The target was a DUF3850 domain-containing protein from Gammaproteobacteria. Its site consisted largely of strand residues, bordered by helices and loops, and mixed exposed hydrophobic side chains with charged ones.

Target sequence: MKCSHTLKIDGEYFYEILTGNKKAEFRKDDGHGFRRGEVIRLRETIWLNFDPAIGEKQIAKQLIHTRREALILITDVTIVNEIYKELPREPKFVMLSFDLISVIDLNKGIFLP

Starting nanobody (VHH): QWQLVESGGGLVQAGGSLRLSCTASGFTLSNYFNGWYRQTAGNEREWVALILRGGATLYADSVKGRFTISRDNAKNTVYLQMNSLKPEDTAVYYCTAQQSGSGGRGRTYWGQGTPVTVSS

The predicted pose of the binder on its target:
Amino acid sequence: MKCSHTLKIDGEYFYEILTGNKKAEFRKDDGHGFRRGEVIRLRETIWLNFDPAIGEKQIAKQLIHTRREALILITDVTIVNEIYKELPREPKFVMLSFDLISVIDLNKGIFLP
Amino acid sequence: QWQLVESGGGLVQAGGSLRLSCTASGFTLSNYFNGWYRQTAGNEREWVALILRGGATLYADSVKGRFTISRDNAKNTVYLQMNSLKPEDTAVYYCTAQQSGSGGRGRTYWGQGTPVTVSS
């Protein structure tokens, strides 16, 4: 199975995909050309950060790849700009409807439940 | 009214072990990413270990194989078991509970820190 694209996804959204609560993803299409039937690899990322509004100490914000990935199958592509005419025609904003194919934890070399 | 309180730090010889504890009050730890960070004098805090949403664990390369993070949800407590300690593990250790948000804007709770000294 070949993946057409590899994208980053925030850990909160990744978790909602794992649980089955999230079945669509909103993306800007800068020429990628997402199509029904393509398989997308989603790489989970999290921000390690310090809340500057409260803390007296600081650390550099750091984006960590957790090495968990989800494979999703695009089942439909909705071009939002075609629905809401007040949006400019470019860049295209798309809603990708998808099914979850699998989840892989590269740290363990196994599929997650 | 939220609080994270670390404990278990102290002085230990190289090769020894310590178990750090961090208990949350005012909120439920398991609703967040939980972690441990450490800070040495003159340096920024660095992450050491994380528990991700769904329970998977992740470790910095410098501690992998020696440190184990775990959580007891009934006690609202996260632990860091530190084995085979080295002098370079000397630091103040902080526990965290963190929301991950787009662009890194999530809320993070920090403890006050617990000092660990590893003598050679």

Numbering ran sequentially along each chain, without an antibody scheme. All structures and binding outcomes came from prediction, and none was measured.

Initially, binder Phe33 in CDR1 rested on target Gly11 and Ile46, while CDR2 covered target Tyr15, Leu48, Thr66 and Arg68. CDR3 hydrogen-bonded to target Asp10 and Trp47, and the framework met target Leu48, Ile59 and Ile64. This design was the current lead until a round surpassed it, and each round was built on and compared with the lead of the time.

In round 1, p.Gly101Arg left predicted affinity about the same. This CDR3 glycine had grazed target Asp10 and Trp47, whereas arginine formed a salt bridge with Glu12. The cost of desolvating and ordering a long side chain may have offset the attraction.

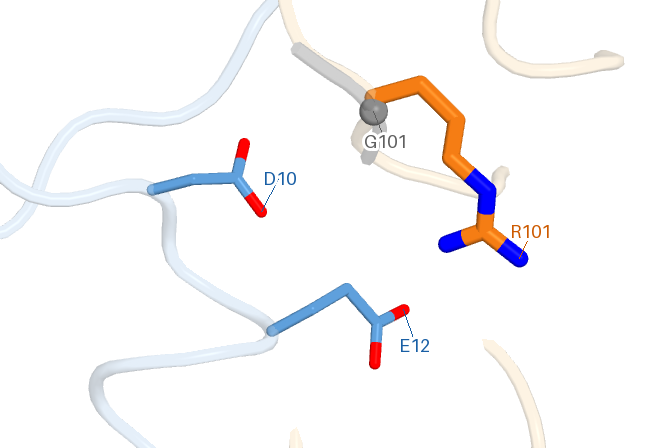
The p.Gly101Arg substitution (old residue gray, new orange) with target Asp10 and Glu12 (blue). These views use one predicted model apiece and draw its polar contacts as dashes; the description keeps to bonds found in a majority of the models.

Round 2, p.Gly106Asp, was predicted neither to strengthen nor to weaken binding. In place of a CDR3 glycine with no persistent partner, aspartate hydrogen-bonded to target Asn49 and paired with Lys61, while binder Tyr37 gained contact with target Phe50. Added contacts were not enough to displace the current lead.

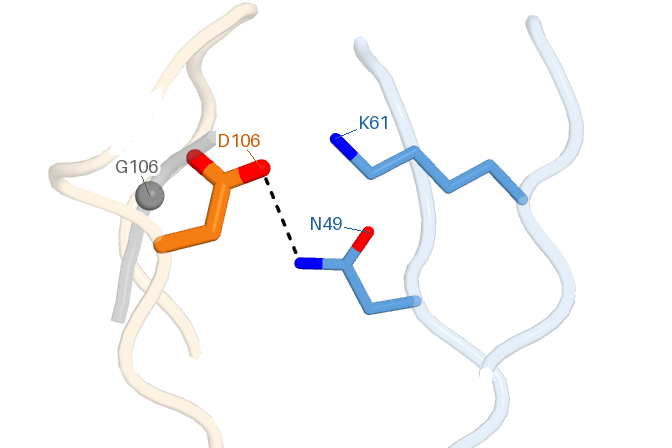
The p.Gly106Asp substitution with target Asn49 and Lys61.

Round 3, p.Leu50Asn/p.Arg53Ile, gave a far poorer predicted binder. In CDR2, Leu50 had lain against target Leu48, and Arg53 against target Tyr15 with a backbone hydrogen bond to Arg68. The variant could not be placed reliably. Either polarity at a hydrophobic contact or removal of the arginine might have been responsible.

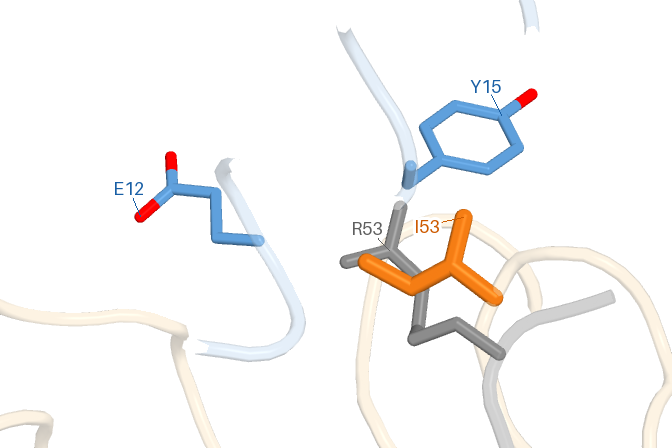
The p.Arg53Ile substitution with target Glu12 and Tyr15.

With p.Gly104Ala in round 4, predicted affinity hardly moved. A faint CDR3 contact with target Trp47 disappeared, the nanobody shifted, and binder Gln98 lost its hydrogen bond to that tryptophan's backbone, suggesting that the bond was dispensable.

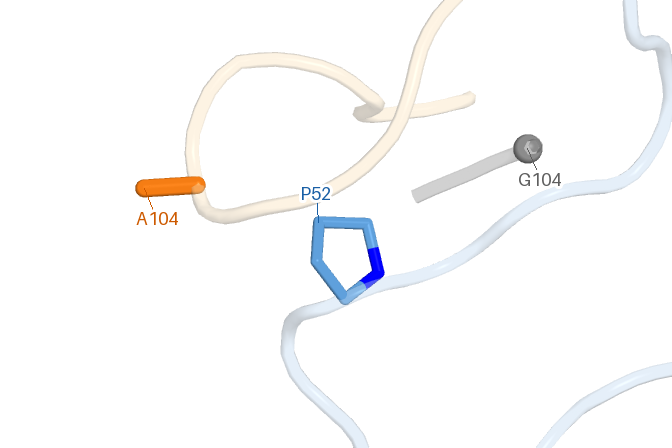
The p.Gly104Ala substitution with target Pro52, the old binder superposed on the new pose.

Round 5, p.Gly103Leu/p.Gly106Arg, produced a comparable predicted binder. Binder position 103 lost its marginal contact with target Trp47, while the new arginine settled against Trp47 and Asn49. The starting design remained the current lead.

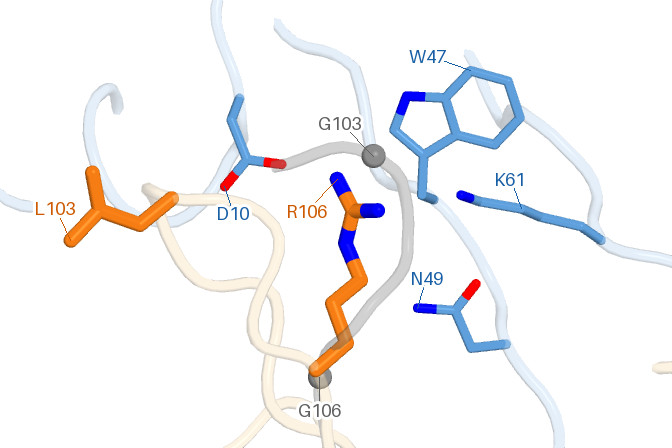
The p.Gly103Leu/p.Gly106Arg pair with target Asp10, Trp47, Asn49 and Lys61.

In round 6, p.Gln99Arg was predicted to strengthen binding and was carried forward. The CDR3 glutamine had only brushed target Glu12, but the longer, positive arginine formed a salt bridge with this helix residue. Binder Phe33 exchanged target Gly11 for Leu48, and binder Gln98 lost its bond to target Trp47. Charge pairing plausibly drove the gain, although placement evidently mattered, since bridging to the same glutamate from position 101 had not helped.

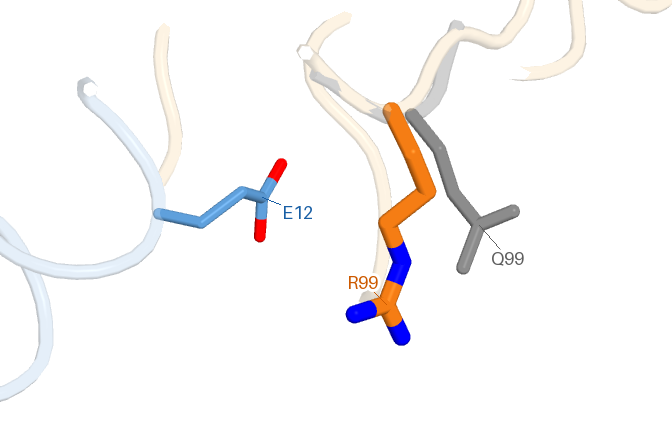
The p.Gln99Arg substitution with target Glu12.

Round 7, p.Ser100Thr, made no appreciable difference to predicted affinity. Both CDR3 residues touched target Ile46 and hydrogen-bonded to Asp10 and the Trp47 backbone. Threonine added packing along target Asp10, Gly11 and Glu12 but lacked serine's backbone bond to Glu12. The shared hydroxyl probably made the exchange tolerable.

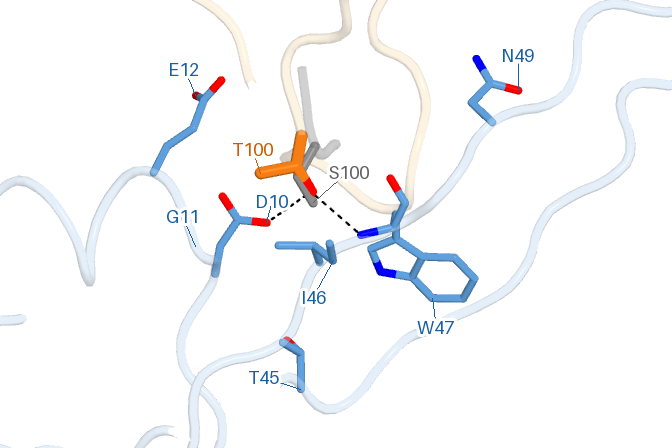
The p.Ser100Thr substitution with target Asp10, Gly11, Glu12, Ile46 and Trp47.

In round 8, p.Leu52His was predicted to destabilize the complex greatly. The CDR2 leucine had nestled against target Ile46 and Thr66, and no dependable arrangement emerged with histidine. A rigid, polar ring may have been a poor match for those branched side chains.

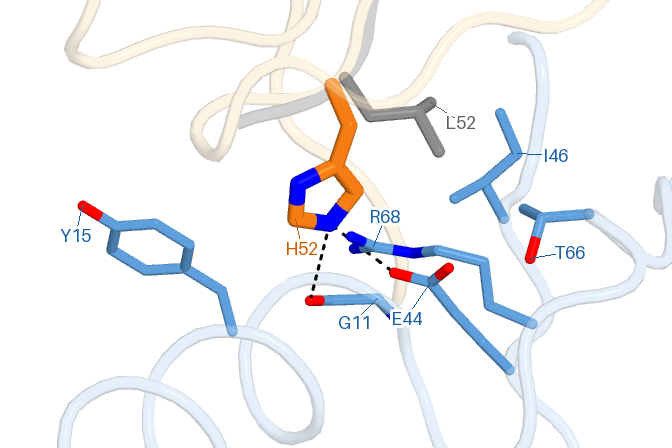
The p.Leu52His substitution with target Tyr15, Glu44, Ile46, Thr66 and Arg68.

With p.Gly106Arg/p.Thr108Asn in round 9, predicted affinity increased, and both substitutions entered the current lead. Binder Gly106 had skimmed target Asn49, whose backbone had accepted a hydrogen bond from binder Thr108. Afterwards, both new residues lightly touched target Phe50 and Asp51, and the asparagine only brushed Asn49. These contacts did not explain the gain, and neither substitution could be credited alone.

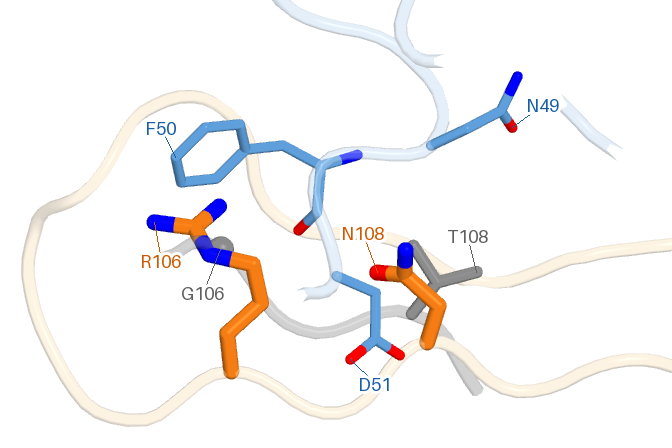
The p.Gly106Arg/p.Thr108Asn pair with target Asn49, Phe50 and Asp51.

Round 10, p.Gly103Leu, was predicted to leave binding much as it was. Neither residue engaged the target consistently, so the added hydrophobic surface apparently had nothing to cover.

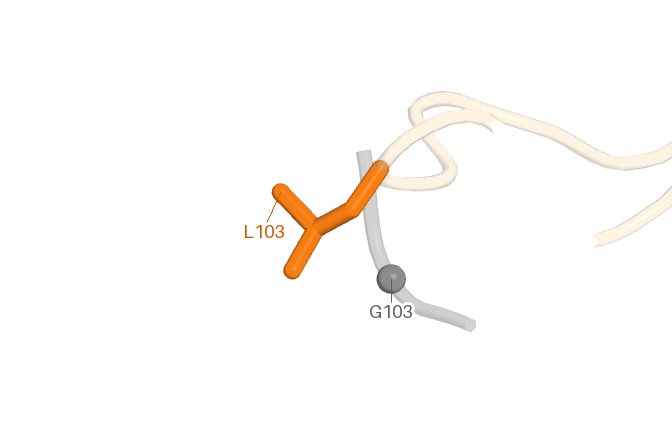
The p.Gly103Leu substitution, the old binder superposed on the new pose, with no target residue near enough to draw.

Round 11, p.Arg107Ala/p.Asn108Asp, yielded neither a better nor a poorer predicted binder. Binder position 107 lost its slight contact with target Asp51, and position 108 kept only a glancing one with Asn49. The nanobody moved, bringing its framework Arg45 and Trp110 against target Asp51, perhaps in compensation.

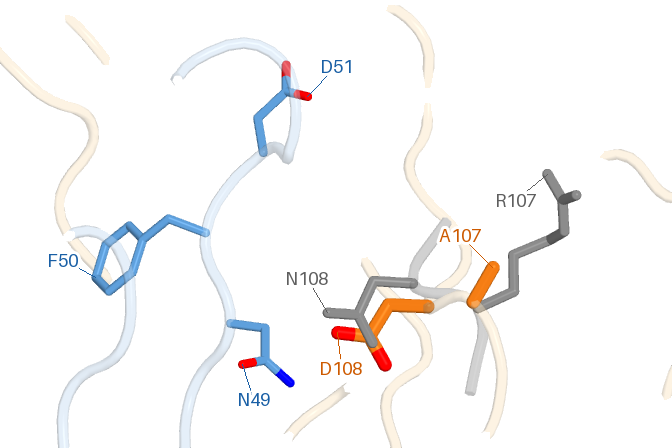
The p.Arg107Ala/p.Asn108Asp pair with target Asn49, Phe50 and Asp51.

After p.Ser102Gly in round 12, predicted affinity stayed level. The CDR3 serine had lacked a stable partner, and glycine just reached target Asn49. Binder Arg45 also met target Phe50, without evident benefit.

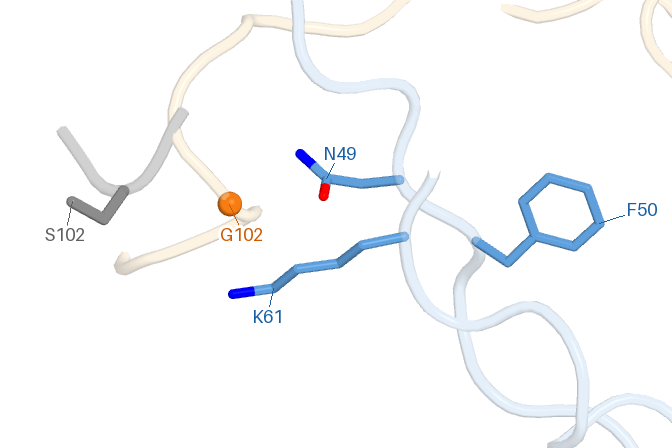
The p.Ser102Gly substitution with target Asn49, Phe50 and Lys61.

In round 13, p.Leu50Phe was predicted neither to stabilize nor to destabilize the complex. Like leucine, phenylalanine lay against target Leu48, but the pose changed. Binder Phe33 and Trp47 lost that leucine, Phe33 gained target Gly11 and Glu12, and binder Glu44 reached target Phe50. The larger hydrophobic residue seemed to be accommodated through a trade of contacts.

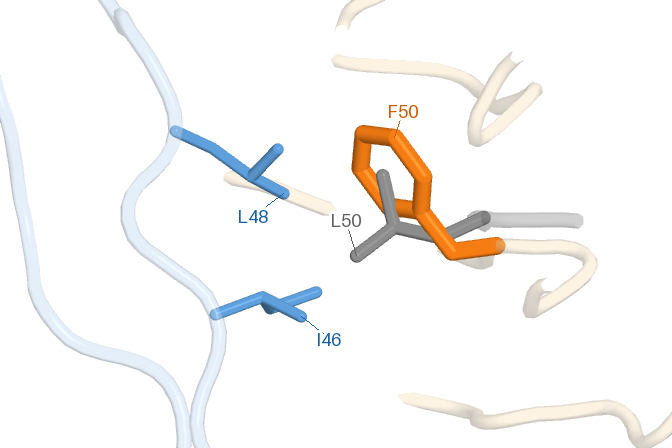
The p.Leu50Phe substitution with target Ile46 and Leu48.

Round 14, p.Phe33Ile, gave a better predicted binder, which became the current lead. Where the CDR1 phenylalanine had contacted only target Leu48, isoleucine spanned Ile46 and Leu48. As the nanobody repositioned, its Tyr37 hydrogen-bonded to the target Asn49 backbone, its Glu44 and Arg45 met target Phe50 and Pro52 respectively, and its Trp47 left target Leu48. The smaller, branched side chain may have fitted the aliphatic strand more closely and let the framework settle.

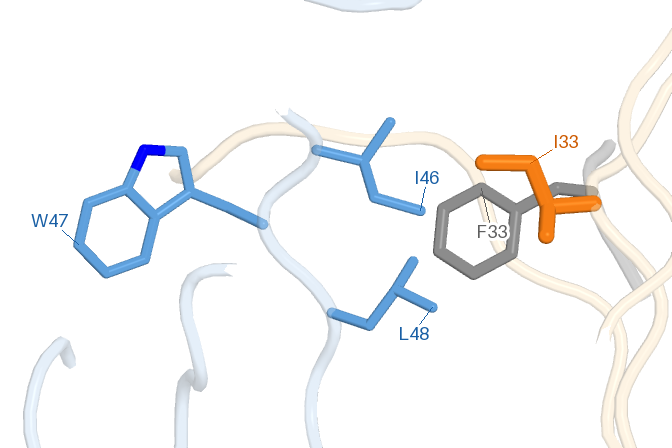
The p.Phe33Ile substitution with target Ile46, Trp47 and Leu48.

With p.Leu52Asn in round 15, predicted affinity decreased sharply. Leucine had rested on target Thr66, and the variant had no well-defined binding mode. As with histidine, the result suggested that this position needed nonpolar packing.

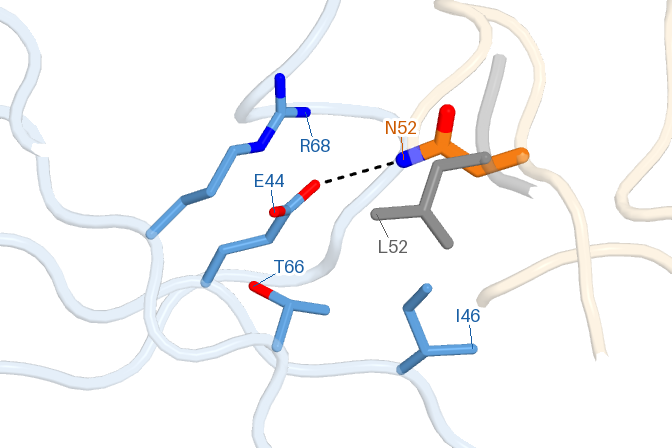
The p.Leu52Asn substitution with target Glu44, Ile46, Thr66 and Arg68.

In round 16, p.Ser100Ile was predicted to weaken binding severely. Isoleucine pressed against target Asp10 and Glu12 and kept the backbone bond to Glu12, but lost the Ile46 contact and the hydrogen bonds to Asp10 and Trp47. In the altered pose, binder Ile33 and Gln98 left target Leu48, and binder Arg45 left target Pro52. New contacts, including a salt bridge from binder Arg53 to target Glu16, did not compensate. Because threonine, also branched, had been tolerated, the missing hydroxyl was a likely cause, though extra bulk may have contributed.

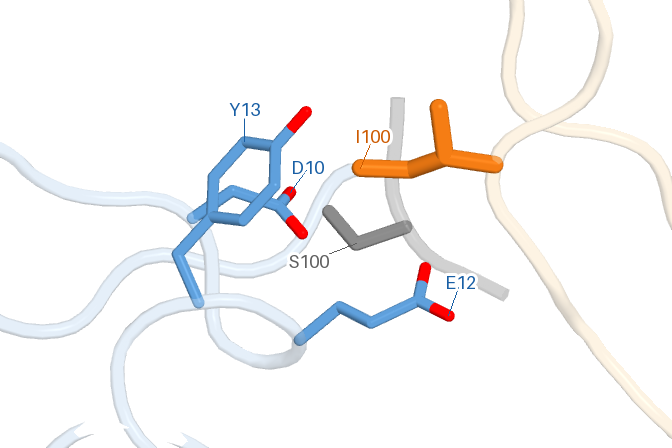
The p.Ser100Ile substitution with target Asp10, Glu12 and Tyr13, the old binder superposed on the new pose.

The best design was that of round 14, carrying p.Phe33Ile/p.Gln99Arg/p.Gly106Arg/p.Thr108Asn. It was a far better predicted binder than the starting nanobody, with a confidently modelled interface.

Final sequence: QWQLVESGGGLVQAGGSLRLSCTASGFTLSNYINGWYRQTAGNEREWVALILRGGATLYADSVKGRFTISRDNAKNTVYLQMNSLKPEDTAVYYCTAQRSGSGGRRRNYWGQGTPVTVSS

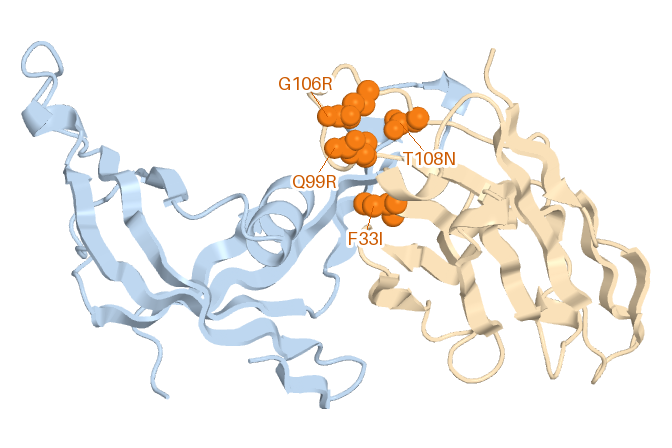
The final complex, with the target pale blue, the binder pale orange and side chains differing from the start as orange spheres.

Overall, the predictions favored hydrophobic cover for target Ile46, Leu48, Ile64 and Thr66, supplied by binder Ile33, Trp47, Leu50, Leu52 and Leu58. Isoleucine was preferred to phenylalanine at binder position 33, whereas position 50 accepted leucine or phenylalanine. At the acidic edge, they favored arginine at binder position 99, which joined Arg53 in pairing with target Glu12, and a small hydroxyl-bearing residue at position 100 for target Asp10 and the Trp47 backbone. Binder Tyr37, Gln98 and Gly101 also bonded to that strand's backbone, while framework residues covered target Phe50 and Pro52. Changes across binder positions 101 to 108 were mostly neutral, even with new salt bridges, the exception being the Arg106 and Asn108 pair. The predictions argued against polar residues at binder position 52, isoleucine at 100, and Asn50 combined with Ile53.